Researcher: A tryptophan stands out among the alanines of this helical site on a YCII-related domain-containing protein from Actinomycetota. We start from a 79-residue minibinder.

Target: MYAVILDYIRPLDEIDAALADHVTWLDAQYAAGTFLASGRREPRVGGMIIAADVSRDVLDAALAGDPFAVRSLATHTVYEFHPSKWADGVDERLRERMS

Starting binder: MTEPERIFKKLDEEFDKLEEKVKTEEGKREARRVRRRFKRFRDWYYKNRKNPYANKIIKKQIPIFRILIKEILEKDANQ

Structure prediction before any mutation:
């Protein structure tokens, strides 16, 4: 399982200009099953993506297509972790996707 | 046949071969799971094909599905 931290390295007006393409890329990755969740960080300095049920090679290939990375607007930092504890109510399908 | 249709038809055939080749129950389950992801991605493309950026995404996504196929075959062979 992976957490990907996005850090903006350009002014927000340049980020906003690419945002529609970034969201289109996110939607494609959700359809392809690469990402479990994503969101904007607070304060607005970047974002985070949660990826499960993919290899690092698949994740890296998917991230290489991010318009924010292609246009040098943001950096990706990838953290791998192995979930070992779950809250009550986390369903079996989510736990299986991460194994 | 359009370029996207040709691409998706070829991948669909690659998934047919994958499902024929996997031997383990886990390999069969993984092949069907990844094939469902491919079908959802294809449906997404046809819903978004008027967006010029979607065509760039197809070209980058096709090799990713081939990596997934290769990984399933390697894992299946090692069980």
């Amino acid at each position: 399982m992976y957490a990907v931290i996005l850090d903006y390295i350009r002014p927000l007006d340049e980020i906003d200009a690419a945002l529609a393409d970034h969201v289109t890329w996110l939607d494609a990755q959700y359809a392809a099953g690469t990402f479990l969740a994503s969101g904007r960080r607070e304060p607005r300095v970047g974002g985070m993506i949660i990826a499960a049920d993919v290899s690092r090679d698949v994740l890296d290939a998917a991230l290489a297509g991010d318009p924010f990375a292609v246009r040098s607007l943001a950096t990706h930092t990838v953290y791998e972790f192995h979930p070992s504890k779950w809250a009550d109510g986390v369903d079996e399908r989510l736990r299986e996707r991460m194994s | 046949m359009t370029e996207p249709e040709r691409i998706f038809k070829k991948l669909d055939e690659e998934f047919d071969k994958l499902e024929e080749k996997v031997k383990t129950e886990e390999g069969k389950r993984e092949a069907r799971r990844v094939r469902r992801r491919f079908k959802r991605f294809r449906d997404w493309y046809y819903k978004n094909r008027k967006n010029p950026y979607a065509n760039k995404i197809i070209k980058k996504q096709i090799p990713i599905f081939r990596i997934l196929i290769k990984e399933i075959l390697e894992k299946d062979a090692n069980q």

Modeller: That is the target's W25. Every structure and binding effect here is computed, not measured.

Researcher: Take Y to E at position 53 with I to L at position 67, in binder helix 3. Y53 rests on target D21, T24 and P67, and I67 on target V58. If I only want tighter binding, does this variant qualify?

Modeller: It qualifies; predicted binding goes up, and it becomes the parent sequence. E53 keeps touching target D21 and T24 and forms a salt bridge with R71, while L67 reaches target D57 as well as V58. The bridge may outweigh the repulsion between E53 and D21, but this pair alone cannot assign credit.

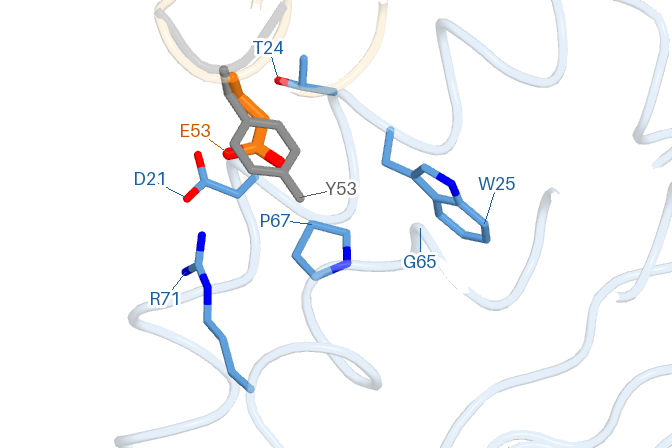
Y to E at position 53 near target D21, T24 and R71, with the old side chain gray, the new one orange and target residues blue. The close-ups each come from a single predicted structure, whose polar contacts are dashed; the discussion ignores those that don't recur across predictions.

Researcher: Q61, in helix 3, hydrogen-bonds to target Q29. Would Q to Y at position 61 be a gain or a loss?

Modeller: A predicted loss. The tyrosine hydrogen-bonds to target Q29 and T34 and lies against Q29 and A32. Those extra contacts don't explain the decline, though a rigid ring may be harder to accommodate than glutamine.

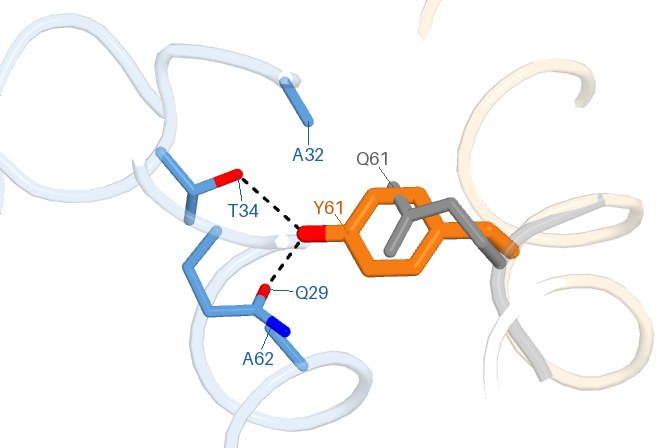
Q to Y at position 61, with target Q29, A32 and T34.

Researcher: Further along that helix, E71 hydrogen-bonds to target S55, close to the negative D57. How does E to T at position 71 compare with the parent sequence?

Modeller: It is predicted to bind more weakly. Threonine makes no lasting contact, and binder L67 loses target D57. The shorter side chain probably cannot reach S55, and easing the charge repulsion does not seem to compensate.

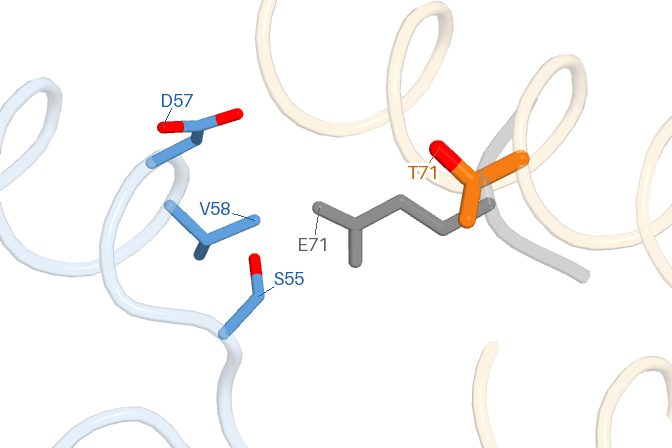
E to T at position 71, with target S55, D57 and V58.

Researcher: W44, in helix 2, covers target T24, D27, A28 and A31. Is W to Y at position 44 bad news?

Modeller: Yes, predicted binding suffers badly. Tyrosine covers only target D27 and A28. Hydrogen bonds also vanish from binder N51 to target T24, and from binder R37 to the target backbone. Tryptophan's broad double ring probably seats the surrounding interface.

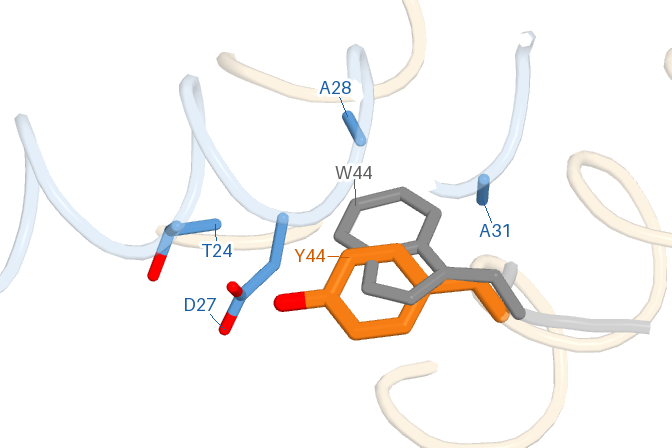
W to Y at position 44, with target T24, D27, A28 and A31.

Researcher: Consider R to Y at position 37 with I to L at position 57. R37, in helix 2, touches target A32 and G33, hydrogen-bonds to the G33 and D53 backbone, and forms a salt bridge with D53. I57, in helix 3, sits on target T24, W25 and A28. Does this count as an improvement?

Modeller: It doesn't; predicted binding is about flat. Y37 stays on target A32 and G33 and hydrogen-bonds to R97, while L57 keeps target T24 and W25 but loses A28. Both mutations may be tolerated, or their effects may cancel.

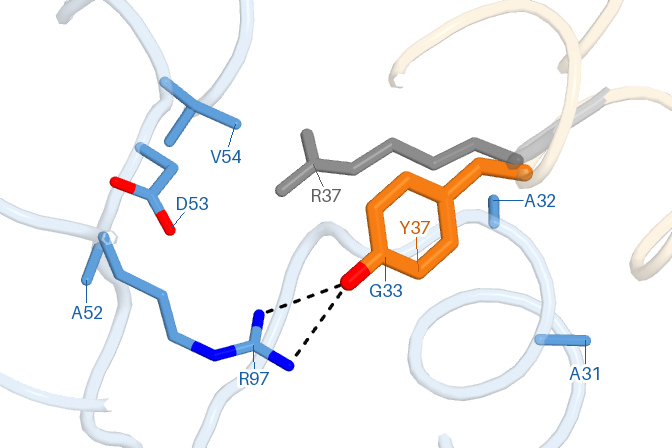
R to Y at position 37, with target A32, G33, D53 and R97.

Researcher: Binder L67 lies against target D57 and V58. Is L to F at position 67 a gain or a loss?

Modeller: A loss, by prediction. Phenylalanine touches only target V58. Binder I64 loses target A62, and binder E71 its hydrogen bond to S55, suggesting that the ring displaces this stretch of helix.

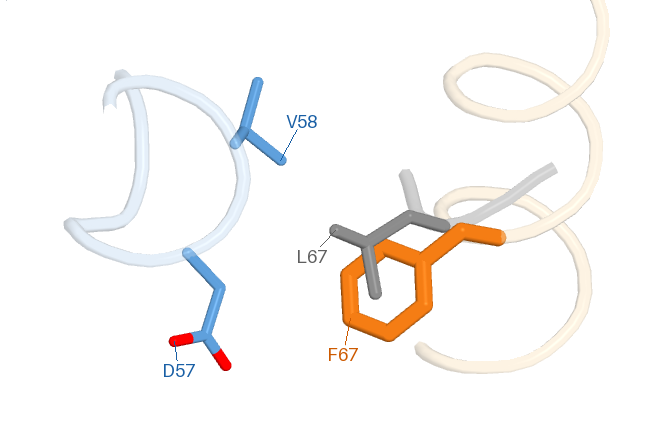
L to F at position 67, with target D57 and V58.

Researcher: Describe binding after I to G at position 57 with E to S at position 71. I57 contacts target T24, W25 and A28, and E71 bonds to target S55.

Modeller: It is predicted to be far weaker, with no reliable bound arrangement to read contacts from. Glycine removes a hydrophobic side chain and can loosen a helix, while serine may fall short of target S55. Either could contribute.

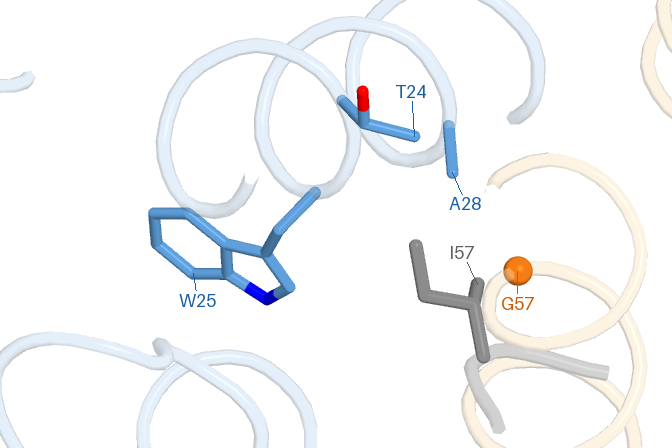
I to G at position 57, with target T24, W25 and A28.

Researcher: In helix 2, E30 has no stable target contact and F41 rests on target A32. Does E to D at position 30 with F to Q at position 41 hurt?

Modeller: Yes, predicted binding falls sharply. D30 stays out of contact, Q41 only grazes target A28, A31 and A32, and binder I57 loses A28. A polar amide probably covers alanines poorly, although aspartate could also weaken the helix.

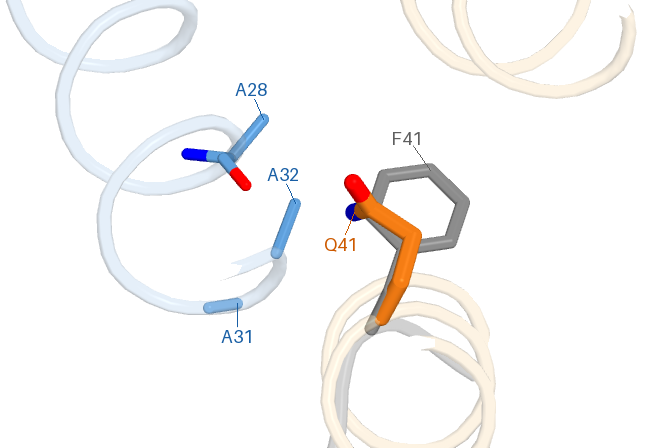
F to Q at position 41, with target A28, A31 and A32.

Researcher: L to I at position 67 restores the starting residue where leucine touches target D57 and V58. Does it make the cut?

Modeller: It doesn't; predicted binding barely moves. Isoleucine retains target V58 but not D57, so either aliphatic side chain seems adequate. This also points to E53 as the source of the first variant's gain.

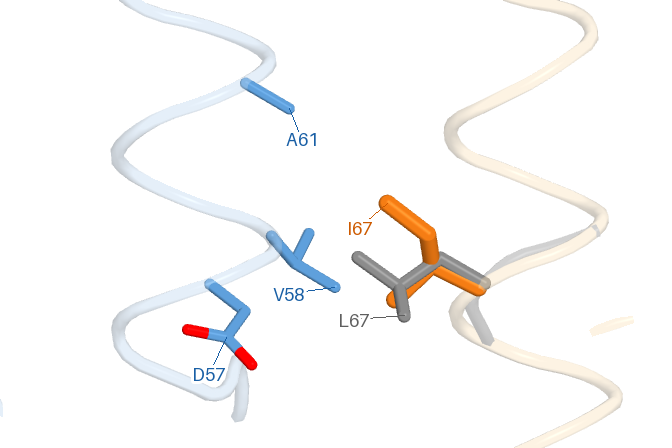
L to I at position 67, with target D57, V58 and A61.

Researcher: E53 touches target D21 and T24 and pairs with R71; F65, also in helix 3, meets target A32. Which way does binding go with E to T at position 53 and F to L at position 65?

Modeller: Down, in the prediction. T53 keeps target D21 and T24, hydrogen-bonding to D21, but the salt bridge is gone. L65 has no persistent target contact. Losing the charge pair, the ring's reach, or both could be responsible.

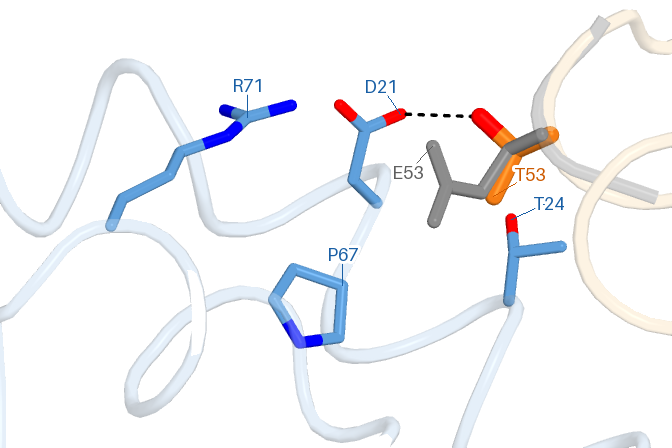
E to T at position 53, with target D21, T24 and R71.

Researcher: Binder R37 contacts target A32 and G33, with backbone hydrogen bonds and a salt bridge to target D53. How does R to N at position 37 compare?

Modeller: It is predicted to bind more tightly and becomes the parent sequence. Asparagine keeps target A32 and G33 without those polar links. Binder R33 now hydrogen-bonds to the target's D53 backbone, and binder F41 reaches A28. A compact residue may let its neighbours settle better.

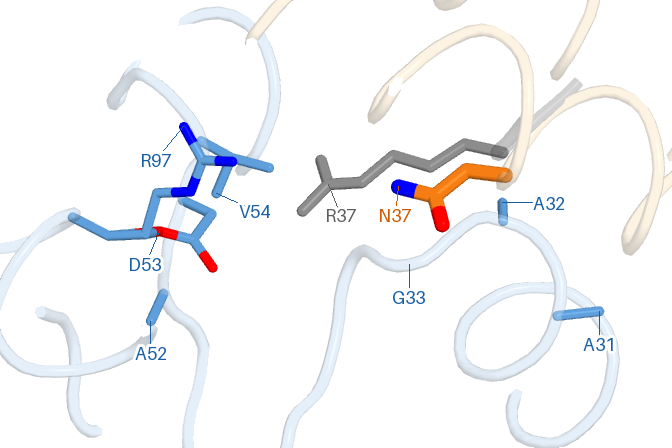
R to N at position 37, with target A32, G33 and D53.

Researcher: K60, in helix 3, just brushes target A64, G65 and V70. Is K to A at position 60 a problem?

Modeller: No, it is predicted to be roughly neutral. Alanine makes no regular target contact, so the lysine's glancing touches probably contribute little.

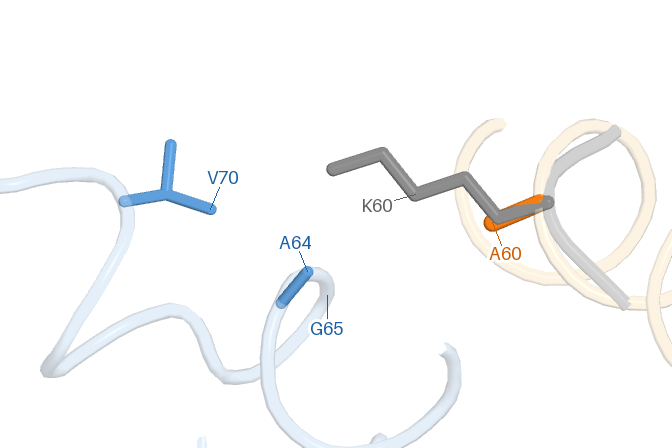
K to A at position 60, with target A64, G65 and V70.

Researcher: Neither E13 in helix 1 nor E26 in helix 2 holds a target contact. Does E to R at both positions 13 and 26 qualify as an advance?

Modeller: It doesn't; computed binding is essentially level. Neither arginine engages the target, so these charges are probably too distant to matter.

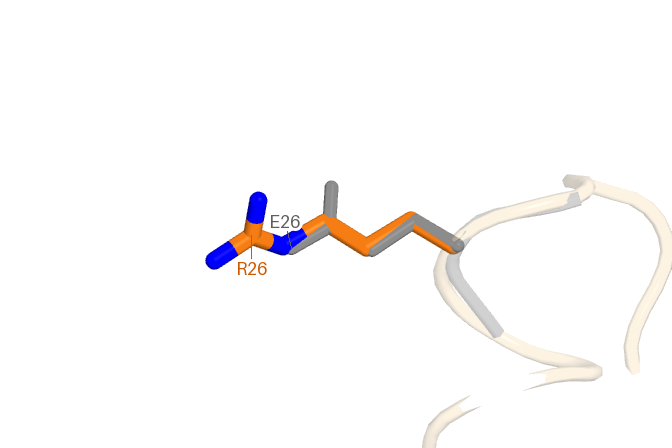
E to R at position 26, with no target residue near enough to draw.

Researcher: Binder R33, in helix 2, leans on target D53 and hydrogen-bonds to its backbone. Is R to K at position 33 a gain or a loss?

Modeller: Neither one, as predicted. Lysine forms a salt bridge with target D53 and touches M98, hydrogen-bonding to its backbone. Either long, positive side chain seems to suit this spot.

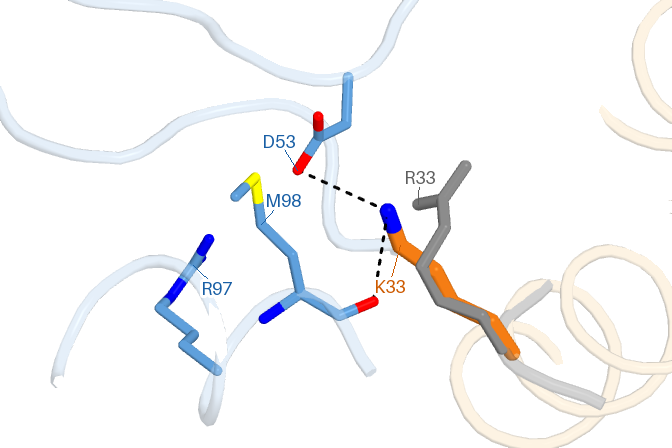
R to K at position 33, with target D53, R97 and M98.

Researcher: E53 pairs with target R71 beside D21 and T24, and Q61 bonds to target Q29. How does E to R at position 53 with Q to S at position 61 fare?

Modeller: Predicted binding is much weaker, and no trustworthy pose emerges. Arginine might repel target R71, and serine might not reach Q29, but their effects cannot be separated.

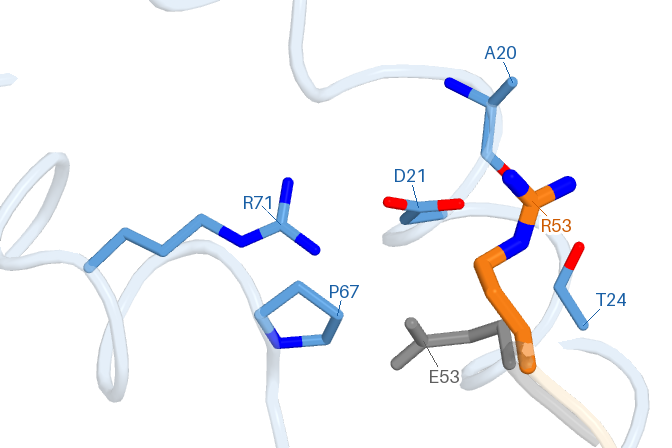
E to R at position 53, overlaid on the earlier design's pose, with target D21, T24 and R71.

Researcher: K9, in helix 1, has no sustained target contact. Is K to A at position 9 bad news?

Modeller: No, predicted binding is about unchanged. Alanine is also out of contact and suits helices, which probably explains the tolerance.

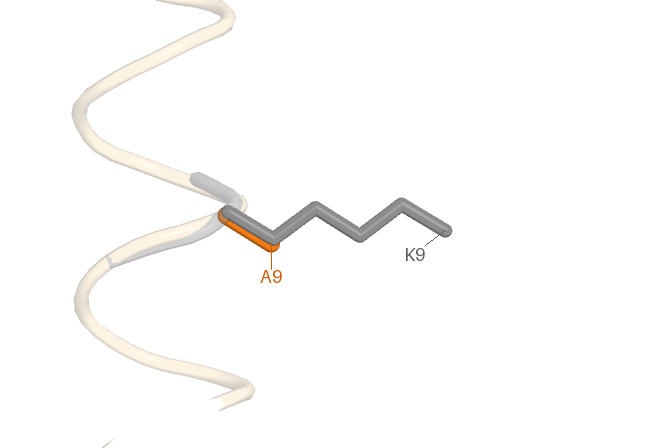
K to A at position 9, with no target residue within drawing range.

Researcher: I64, in helix 3, sits against target A61 and A62. Does I to K at position 64 earn a place?

Modeller: It doesn't; predicted binding drops steeply. Lysine still touches both alanines and hydrogen-bonds to target Q29, but binder Q61 loses its own bond to Q29, and binder F41 loses target A28. A charge on this nonpolar patch is probably costly, and lysine may compete with Q61.

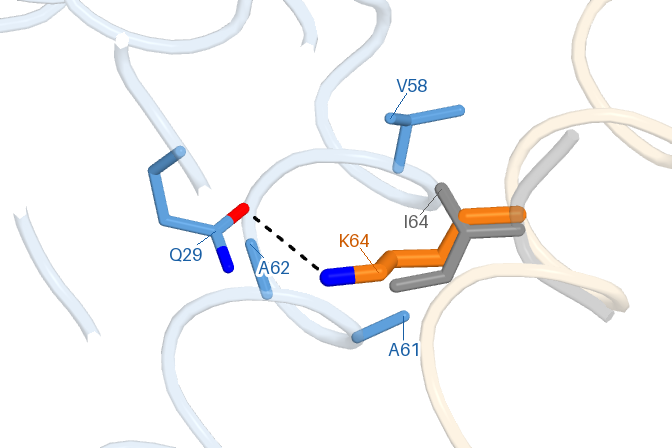
I to K at position 64, with target Q29, A61 and A62.

Researcher: Which design is best overall?

Modeller: The one carrying Y to E at position 53, I to L at position 67 and R to N at position 37. Its predicted binding is far better than the starting binder's, with a confidently modelled interface.

Final binder: MTEPERIFKKLDEEFDKLEEKVKTEEGKREARRVRRNFKRFRDWYYKNRKNPEANKIIKKQIPIFRLLIKEILEKDANQ

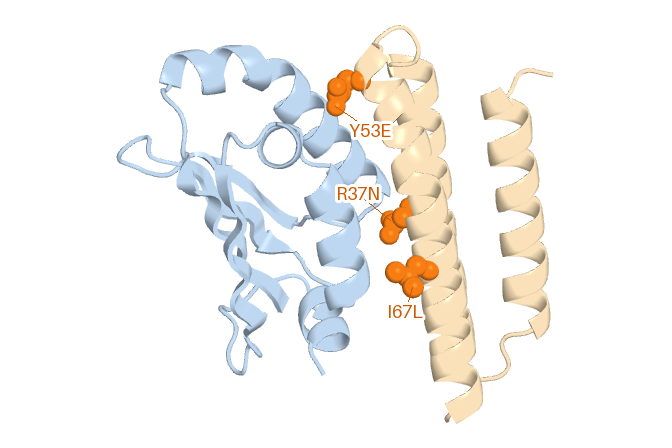
The final complex, with the target pale blue, the binder pale orange and side chains that differ from the start as orange spheres.

Researcher: What does this target want from a binder?

Modeller: The predictions favor hydrophobic cover for its alanine-rich helices: binder W44 across target T24, D27, A28 and A31, binder I64 on target A61 and A62, and leucine or isoleucine at binder position 67 on target V58. Binder F41, I57 and F65 complete that cover around target W25, A28 and A32, though they were only changed in pairs with other residues.

Around it, they favor well-placed polar side chains: binder E53 for target R71, binder Q61 for target Q29, binder E71 for target S55, and arginine or lysine at binder position 33 for target D53. At binder position 37, compact asparagine is preferred to arginine.

On the binder, they argue against a smaller ring at 44, a positive charge at 64, aromatic bulk at 61 or 67, and a short side chain at 71. The mutations at 9, 13, 26 and 60 make little predicted difference, and extra contacts alone are no promise of a gain.